# Editing a nanobody against a bacterial helical surface

A tyrosine, the lone aromatic residue of the site, sits on a helix among leucines and charged side chains. It belongs to the target, Regulator of cell morphogenesis and NO signaling from Gammaproteobacteria, whose sequence here may cover just one domain. The binder is a nanobody of 124 residues.

Target sequence: MAYRDQPLGELALSIPRASALFRKYDMDYCCGGKQTLARAAARKELDVEVIEAELAKLAEQPIEKDWRSAPAGRNH

Starting nanobody: QVQLQESGGGLEQAGDSLRLSCAASGLTDNTIGMGWFRQAPGKEREFVAYILWLAGSTYYTNSVKGRFTISRDNAKNTVYLQMNSLKPEDTAVYYCARILRILRGPSRLSADYWGQGTQVTVSS

A model of the two together, with the target as the first chain:
């Protein structure tokens, strides 16, 4: 399934740093992120193909294992 | 305040290489990337390349693909444009700009701060 058809919440769980990318674009995914990427991008008039390419590149990058790679949440 | 300073322009011969630099200060967290644009005499400013901060994605206009490479120094908020196999058609003032958004539609880069430009002249 293409990224544009997936809910933001599911993308944020499956792709490292996807939530950081969505934050840079001010895409709101409250209530579990049920809105698809395509709809969220359309609401902001963003080019969804650019966002999909960014997500693909993030999905291929290893997460650096240091103190700063931990999630912002403190629920350990 | 955002400030951008280009450097590295000059006079080159066709086939030569040149590297432009853009030093940025004052970038904010809403910055998604940086780009290069150029304006030849009597023509409109045109997009050349951009690099996005988070994933490192790059995009190029067709006339420079395979010849130009945009890159960034992660430690210094500096973006480079390596220009190889220069052609007389590359003669222009080159500007760097801060990219806030990539919007739908033709050539809709949302850029709000621009450098003063650096002249590149390529003789045949």
């Amino acid at each position: 399934m293409a990224y544009r058809d997936q809910p933001l919440g599911e993308l944020a769980l499956s792709i490292p740093r996807a939530s950081a990318l969505f934050r840079k674009y001010d895409m709101d995914y409250c209530c579990g992120g049920k809105q698809t990427l395509a709809r969220a991008a359309a609401r902001k008039e963003l080019d969804v193909e650019v966002i999909e390419a960014e997500l693909a590149k993030l999905a291929e990058q290893p997460i650096e294992k240091d103190w700063r790679s931990a999630p912002a949440g403190r629920n350990h | 305040q955002v400030q951008l300073q280009e450097s590295g322009g000059g006079l080159e011969q066709a086939g030569d290489s040149l590297r432009l630099s853009c030093a940025a200060s004052g970038l904010t967290d809403n910055t998604i990337g940086m780009g290069w644009f150029r304006q030849a005499p009597g023509k409109e400013r045109e997009f050349v390349a951009y690099i996005l901060w988070l994933a490192g994605s790059t995009y190029y206009t067709n006339s420079v693909k395979g010849r130009f490479t945009i890159s960034r120094d992660n430690a210094k908020n500096t973006v480079y444009l390596q220009m190889n196999s220069l052609k007389p058609e590359d003669t222009a003032v080159y500007y760097c700009a801060r990219i806030l958004r990539i919007l739908r539609g033709p050539s809709r880069l949302s850029a709000d701060y621009w450098g003063q430009g650096t002249q590149v002249t390529v003789s045949s």

The structures are computed, and each verdict reflects a predicted interface score, not a measured affinity. Numbering is sequential along each chain, with no antibody scheme.

Every edit is to the nanobody, whose binding loops are CDR1, CDR2 and CDR3. Each design is made from, and compared with, the baseline, meaning the best design so far. In the starting model, CDR1 lies by the target's Lys24 and Tyr25, CDR2 against the helix carrying Glu54, and CDR3 along the loop from Glu45 to Asp47.

## Design 1

What does Asp29Gln do in CDR1?

The score is essentially unchanged, so the baseline stays. Both residues hydrogen-bond to the target's Lys24 through their backbone. That bond does not need a particular side chain, which may explain why losing the negative charge matters little.

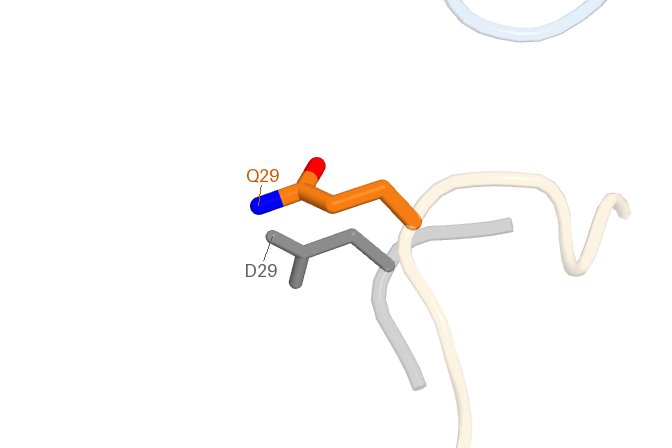
Asp29Gln, with no target residue near enough to draw; close-ups show old side chains in gray, new ones in orange and target residues in blue. The close-ups each come from a single predicted structure, whose polar contacts are dashed; the text counts only contacts that most of the models share.

## Design 2

How do Asp29Glu and Thr31Ile fare together in CDR1?

The pair is far inferior by the score. Both original residues make backbone hydrogen bonds to the target's Lys24, whereas the variant cannot be placed reliably. Since position 29 tolerates glutamine, replacing threonine's hydroxyl with hydrocarbon is the likelier culprit, but neither edit is tested alone.

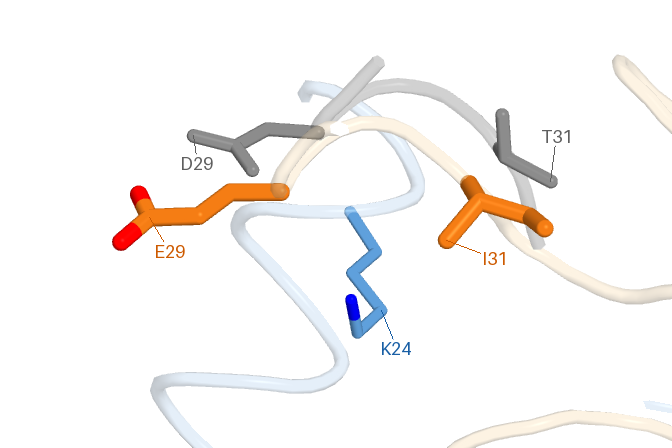
Asp29Glu and Thr31Ile, with the target's Lys24.

## Design 3

What follows from Tyr50Asn in CDR2?

The predicted effect is negative. The nanobody's tyrosine only grazes the target's Val50, and the shorter asparagine keeps no consistent contact. So faint a contact explains little, though the ring may also support the neighboring loops.

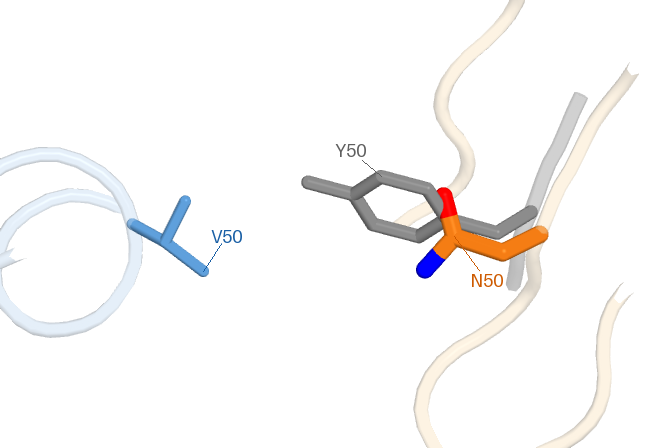
Tyr50Asn, with the target's Val50.

## Design 4

How does CDR3 respond to Ile102Ser?

This design is far inferior by the score. Isoleucine rests against the target's Val50 while its backbone hydrogen-bonds to that of Asp47. With serine, no dependable pose emerges. Serine could make the same backbone bond, so the loss of hydrophobic bulk is the probable cause.

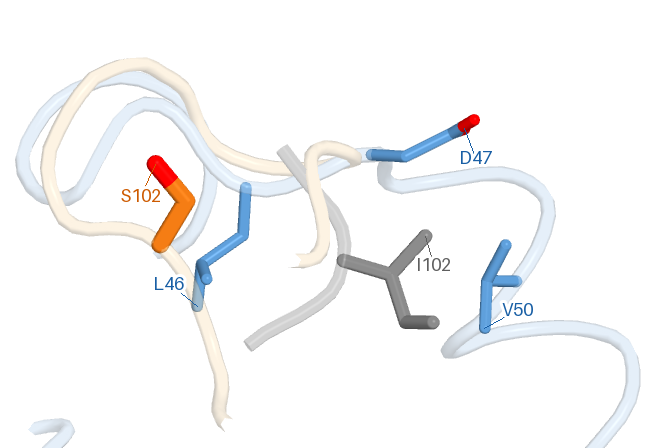
Ile102Ser overlaid on the baseline's pose, with the target's Leu46, Asp47 and Val50.

## Design 5

What happens with Arg104Leu, also in CDR3?

The predicted effect is strongly negative. Arginine pairs backbone to backbone with the target's Glu45 and lies against Glu45 and Leu46. The leucine variant's placement is uncertain. A long, positive side chain plausibly suits this acidic loop better than a shorter, nonpolar one.

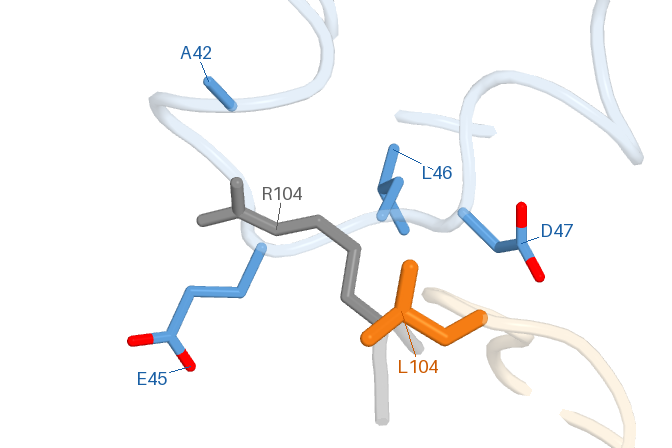
Arg104Leu overlaid on the baseline's pose, with the target's Ala42, Glu45, Leu46 and Asp47.

## Design 6

What do Ala55Gly and Ser57Thr do together in CDR2?

The design is superior by the score and becomes the baseline, carrying both edits forward. Ala55 packs against the target's Glu54, Lys57 and Leu58, with a backbone hydrogen bond to Gln61. Glycine gives up the packing, keeps that bond and adds one to Glu54.

The nanobody's Ser57 only brushes the helix, but threonine packs against the target's Glu54 and hydrogen-bonds to it through both backbone and side chain. The nanobody's Gly56 gains a backbone bond to the same glutamate. The loop seems to cradle this acidic residue, although this comparison cannot divide the credit between the edits.

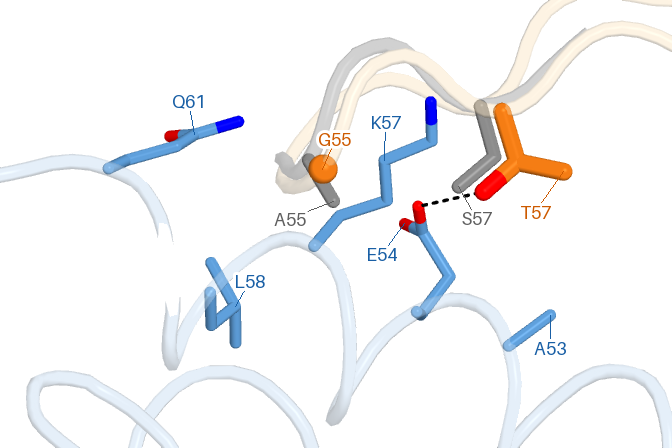
Ala55Gly and Ser57Thr, with the target's Ala53, Glu54, Lys57, Leu58 and Gln61.

## Design 7

What comes of combining Leu54Met in CDR2 with Arg101Ile in CDR3?

By the score, the combination is far inferior, and its pose is unreliable. In the baseline, Leu54 fills a hydrophobic patch formed by the target's Ala20, Leu21 and Leu58. Arg101 lies against the target's Tyr25 and Leu46 and hydrogen-bonds to the backbone of Lys24. Methionine changes the shape offered to the patch, and isoleucine has no side-chain donor; either could be responsible.

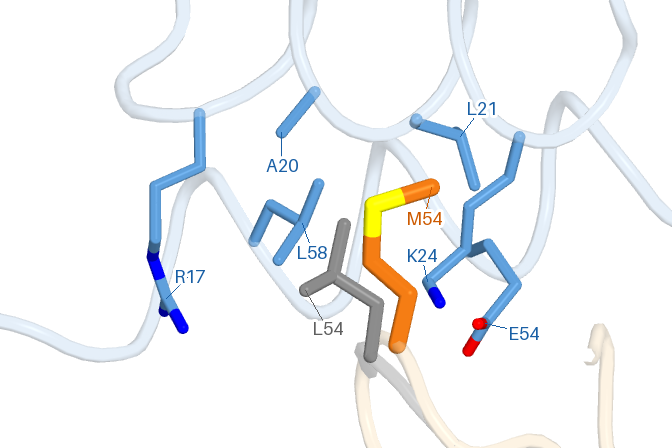
Leu54Met overlaid on the baseline's pose, with the target's Arg17, Ala20, Leu21, Lys24, Glu54 and Leu58.

## Design 8

How does Gly55Leu in CDR2 compare with the baseline?

Its predicted effect is sharply negative. Glycine's backbone bonds to the target's Glu54 and Gln61, but leucine leaves the complex without a trustworthy pose. Alanine fits here in the starting design, so the likely problem is too much bulk close to the helix.

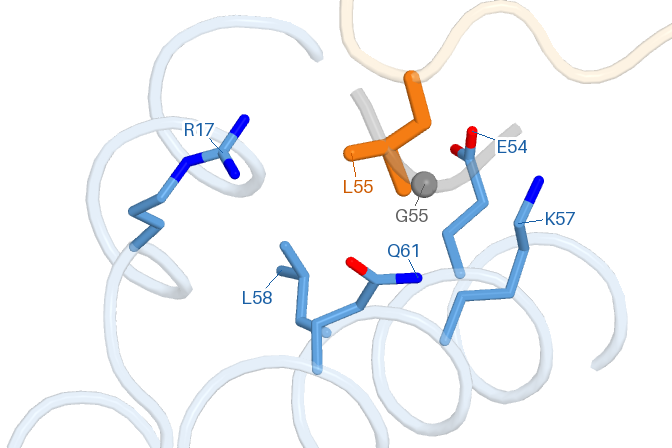
Gly55Leu, with the target's Arg17, Glu54, Lys57, Leu58 and Gln61.

## Design 9

What results from Ile32Ala in CDR1 plus Ile102Tyr in CDR3?

The result is far inferior by the score, with no reliable placement. In the baseline, Ile32 meets the target's Tyr25, while Ile102 meets Val50 and pairs with the Asp47 backbone. Alanine may be too small for the first site, or tyrosine too large for the second; the paired edits leave this open.

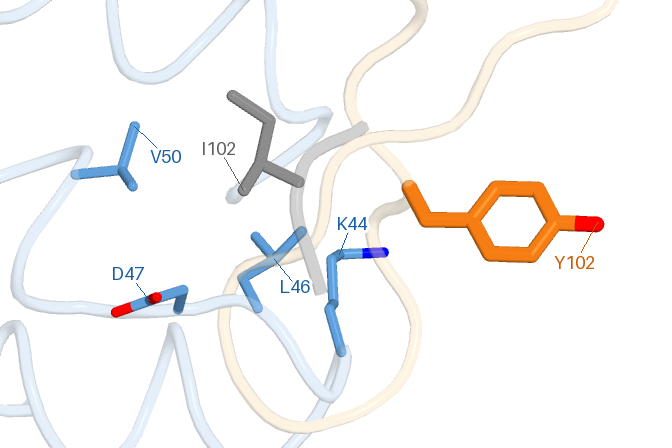
Ile102Tyr overlaid on the baseline's pose, with the target's Lys44, Leu46, Asp47 and Val50.

## Design 10

What does Asn30Glu do in CDR1?

The predicted effect is positive, and Glu30 joins the baseline. Both asparagine and glutamate make only glancing contact with the target's Lys24, so the contacts do not explain the gain. Attraction between the new negative charge and the lysine is plausible, but no salt bridge appears.

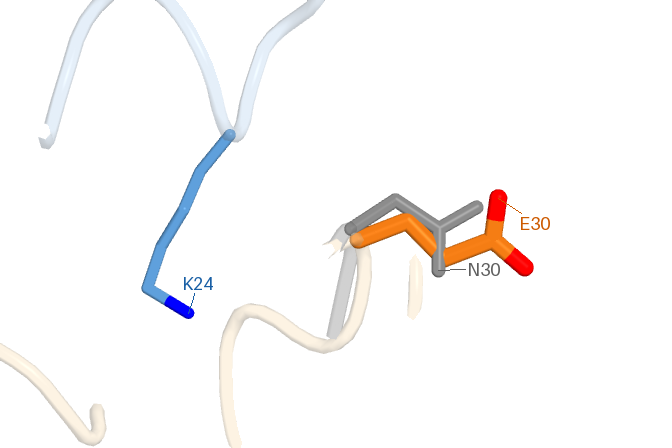
Asn30Glu, with the target's Lys24.

## Design 11

How does Leu103Gly fare in CDR3?

It is inferior by the score. Leucine packs against the target's Leu46, while glycine merely skims Glu45, Leu46 and Asp47. The nanobody's Arg101 gains a hydrogen bond to the target's Lys44 backbone, but this apparently cannot offset the lost hydrophobic contact or a floppier loop.

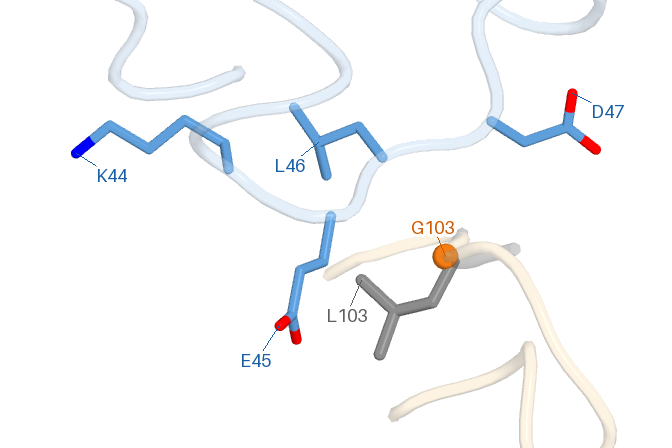
Leu103Gly, with the target's Lys44, Glu45, Leu46 and Asp47.

## Design 12

What happens when Thr57Ser restores the original residue in CDR2?

The predicted effect is negative, so threonine stays. Serine keeps the same hydrogen bonds and packing with the target's Glu54, leaving no lost contact to blame. Threonine's extra methyl group may steady the backbone or orient the hydroxyl. This edit does isolate a contribution from threonine in the current baseline.

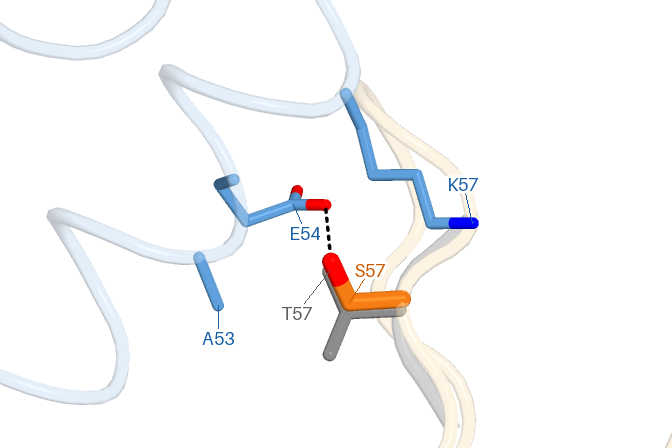
Thr57Ser, with the target's Ala53, Glu54 and Lys57.

## Design 13

What is the effect of Trp53Leu in CDR2?

The score rates this design superior, and it becomes the baseline. Tryptophan and leucine alike hardly reach the target's Glu54, so direct contacts offer no explanation. The smaller side chain might let CDR2 settle more comfortably.

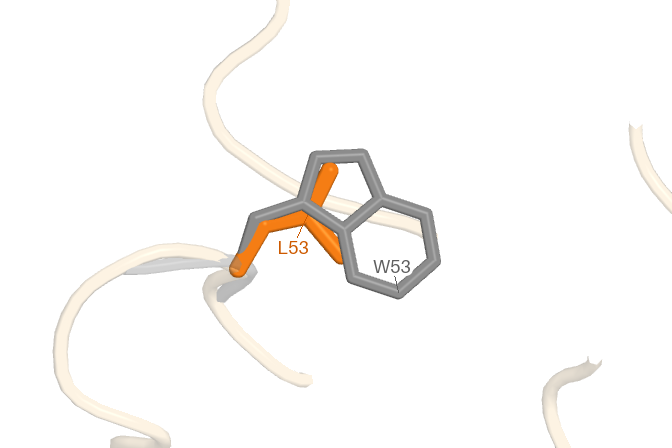
Trp53Leu, with no target residue near enough to draw.

## Design 14

How does CDR1 respond to Ile32Glu?

The predicted effect is strongly negative. Glutamate still lies against the target's Tyr25, but other contacts shift. The nanobody's Arg101 loses its packing on Tyr25, its Leu54 leaves the target's Ala20, and its Gly56 loses the bond to the target's Glu54.

New hydrogen bonds, from the nanobody's Thr57 to the target's Ala53 and Glu54 backbone and from Leu103 to the target's Asp47 backbone, do not compensate. A charge in place of hydrocarbon beside the aromatic ring probably unsettles the whole fit.

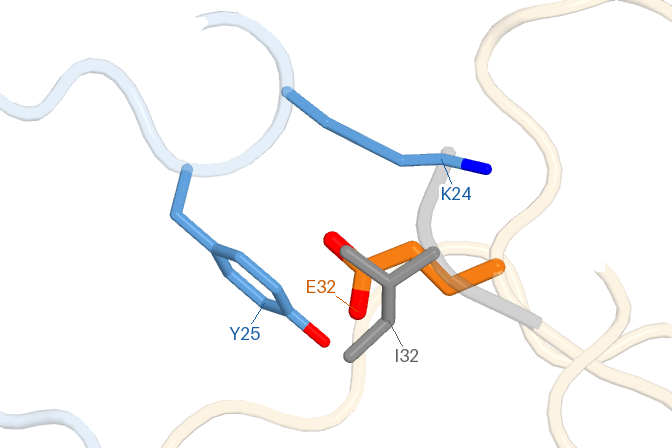
Ile32Glu, with the target's Lys24 and Tyr25.

## Design 15

What does Gly105Ser do in CDR3?

The predicted effect is neutral, and the baseline keeps glycine. Neither residue touches the target consistently, which probably leaves room for a small substitution. The neighboring Arg104 trades its packing on the target's Glu45 for packing on Asp47.

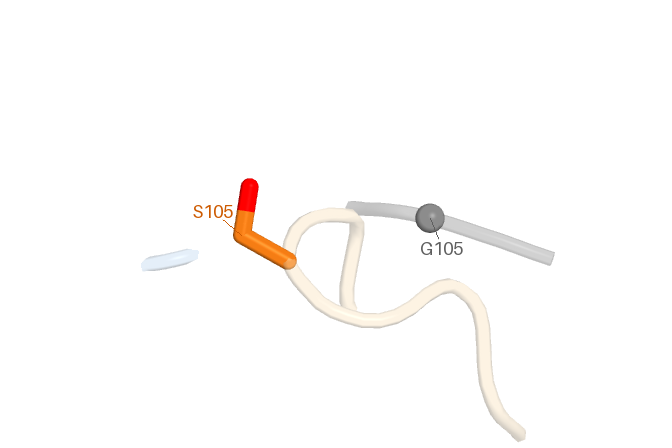
Gly105Ser, with the baseline overlaid on the new pose and no target residue near enough to draw.

## Design 16

How do Arg101Asp and Arg104Phe fare together in CDR3?

They are far inferior by the score, and the pose becomes uncertain. In the baseline, Arg101 engages the target's Lys24, Tyr25 and Leu46, while Arg104 engages Glu45. Removing two positive charges and adding a negative one probably suits the target's nearby Asp26, Glu45 and Asp47 poorly, though the two edits cannot be separated.

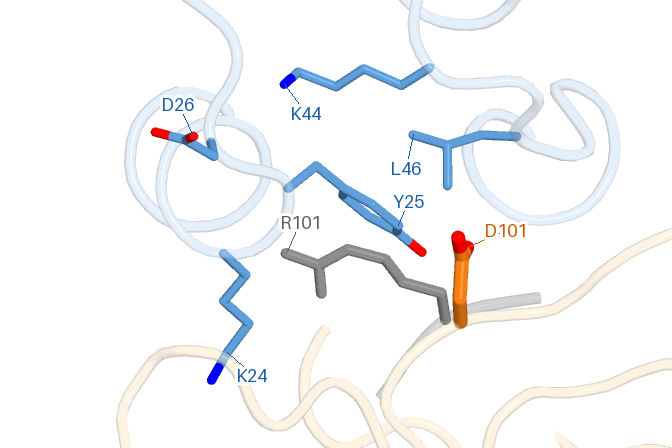
Arg101Asp overlaid on the baseline's pose, with the target's Lys24, Tyr25, Asp26, Lys44 and Leu46.

## Design 17

What follows from Leu54Tyr in CDR2?

The predicted effect is heavily negative. Tyrosine keeps leucine's contacts with the target's Ala20, Leu21 and Leu58 and also reaches Arg17 and Lys24. Touching more residues need not mean fitting better: the ring and its hydroxyl may be too large or too polar for this patch.

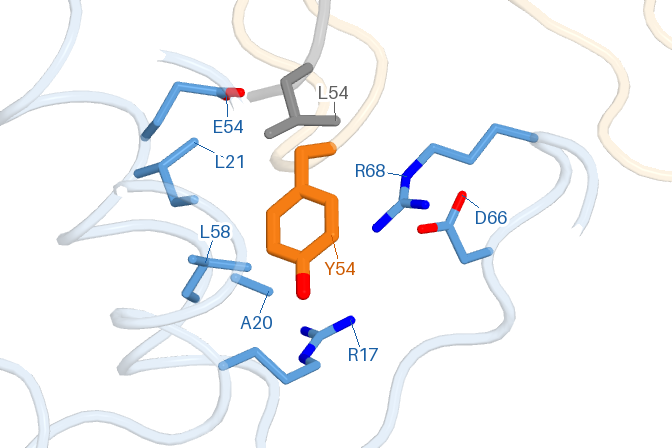
Leu54Tyr, with the target's Arg17, Ala20, Leu21, Glu54, Leu58, Asp66 and Arg68.

## What the predictions favor

The best design overall is design 13, carrying Asn30Glu, Trp53Leu, Ala55Gly and Ser57Thr. It is far superior to the starting nanobody by the score, and its interface is predicted with confidence.

Final nanobody: QVQLQESGGGLEQAGDSLRLSCAASGLTDETIGMGWFRQAPGKEREFVAYILLLGGTTYYTNSVKGRFTISRDNAKNTVYLQMNSLKPEDTAVYYCARILRILRGPSRLSADYWGQGTQVTVSS

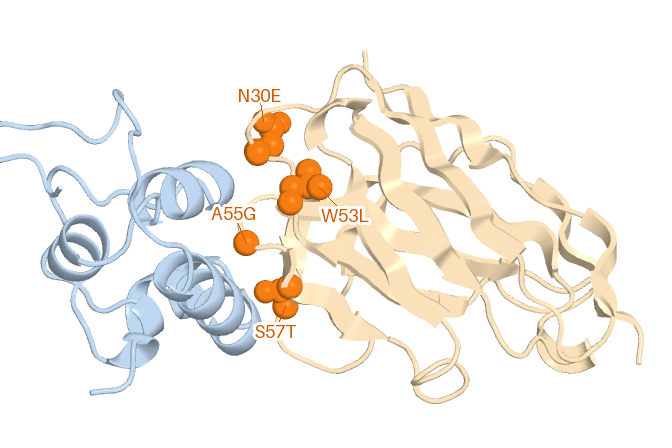
The final complex, with the target in pale blue, the nanobody in pale orange and side chains that differ from the start as orange spheres.

The predictions favor aliphatic side chains on the target's hydrophobic spots: Ile32 against Tyr25, Leu54 against Ala20, Leu21 and Leu58, Ile102 against Val50, and Leu103 against Leu46. Around the target's Glu54, they favor a compact CDR2 with Gly55, Gly56 and Thr57 supplying hydrogen bonds.

In CDR3, they favor backbone pairing with the target's Glu45 and Asp47, arginine at 104, and probably arginine at 101, which is only ever changed alongside another residue. In CDR1, the backbone at 29 and 31 holds the target's Lys24. Glutamate at 30 and leucine at 53 help for unclear reasons, while positions 29 and 105 each tolerate a polar substitution.

The predictions argue against a negative charge at nanobody position 32, a bulky aromatic at 54, a large side chain at 55, leucine at 104, and shrinking the side chains at 50, 57, 102 or 103.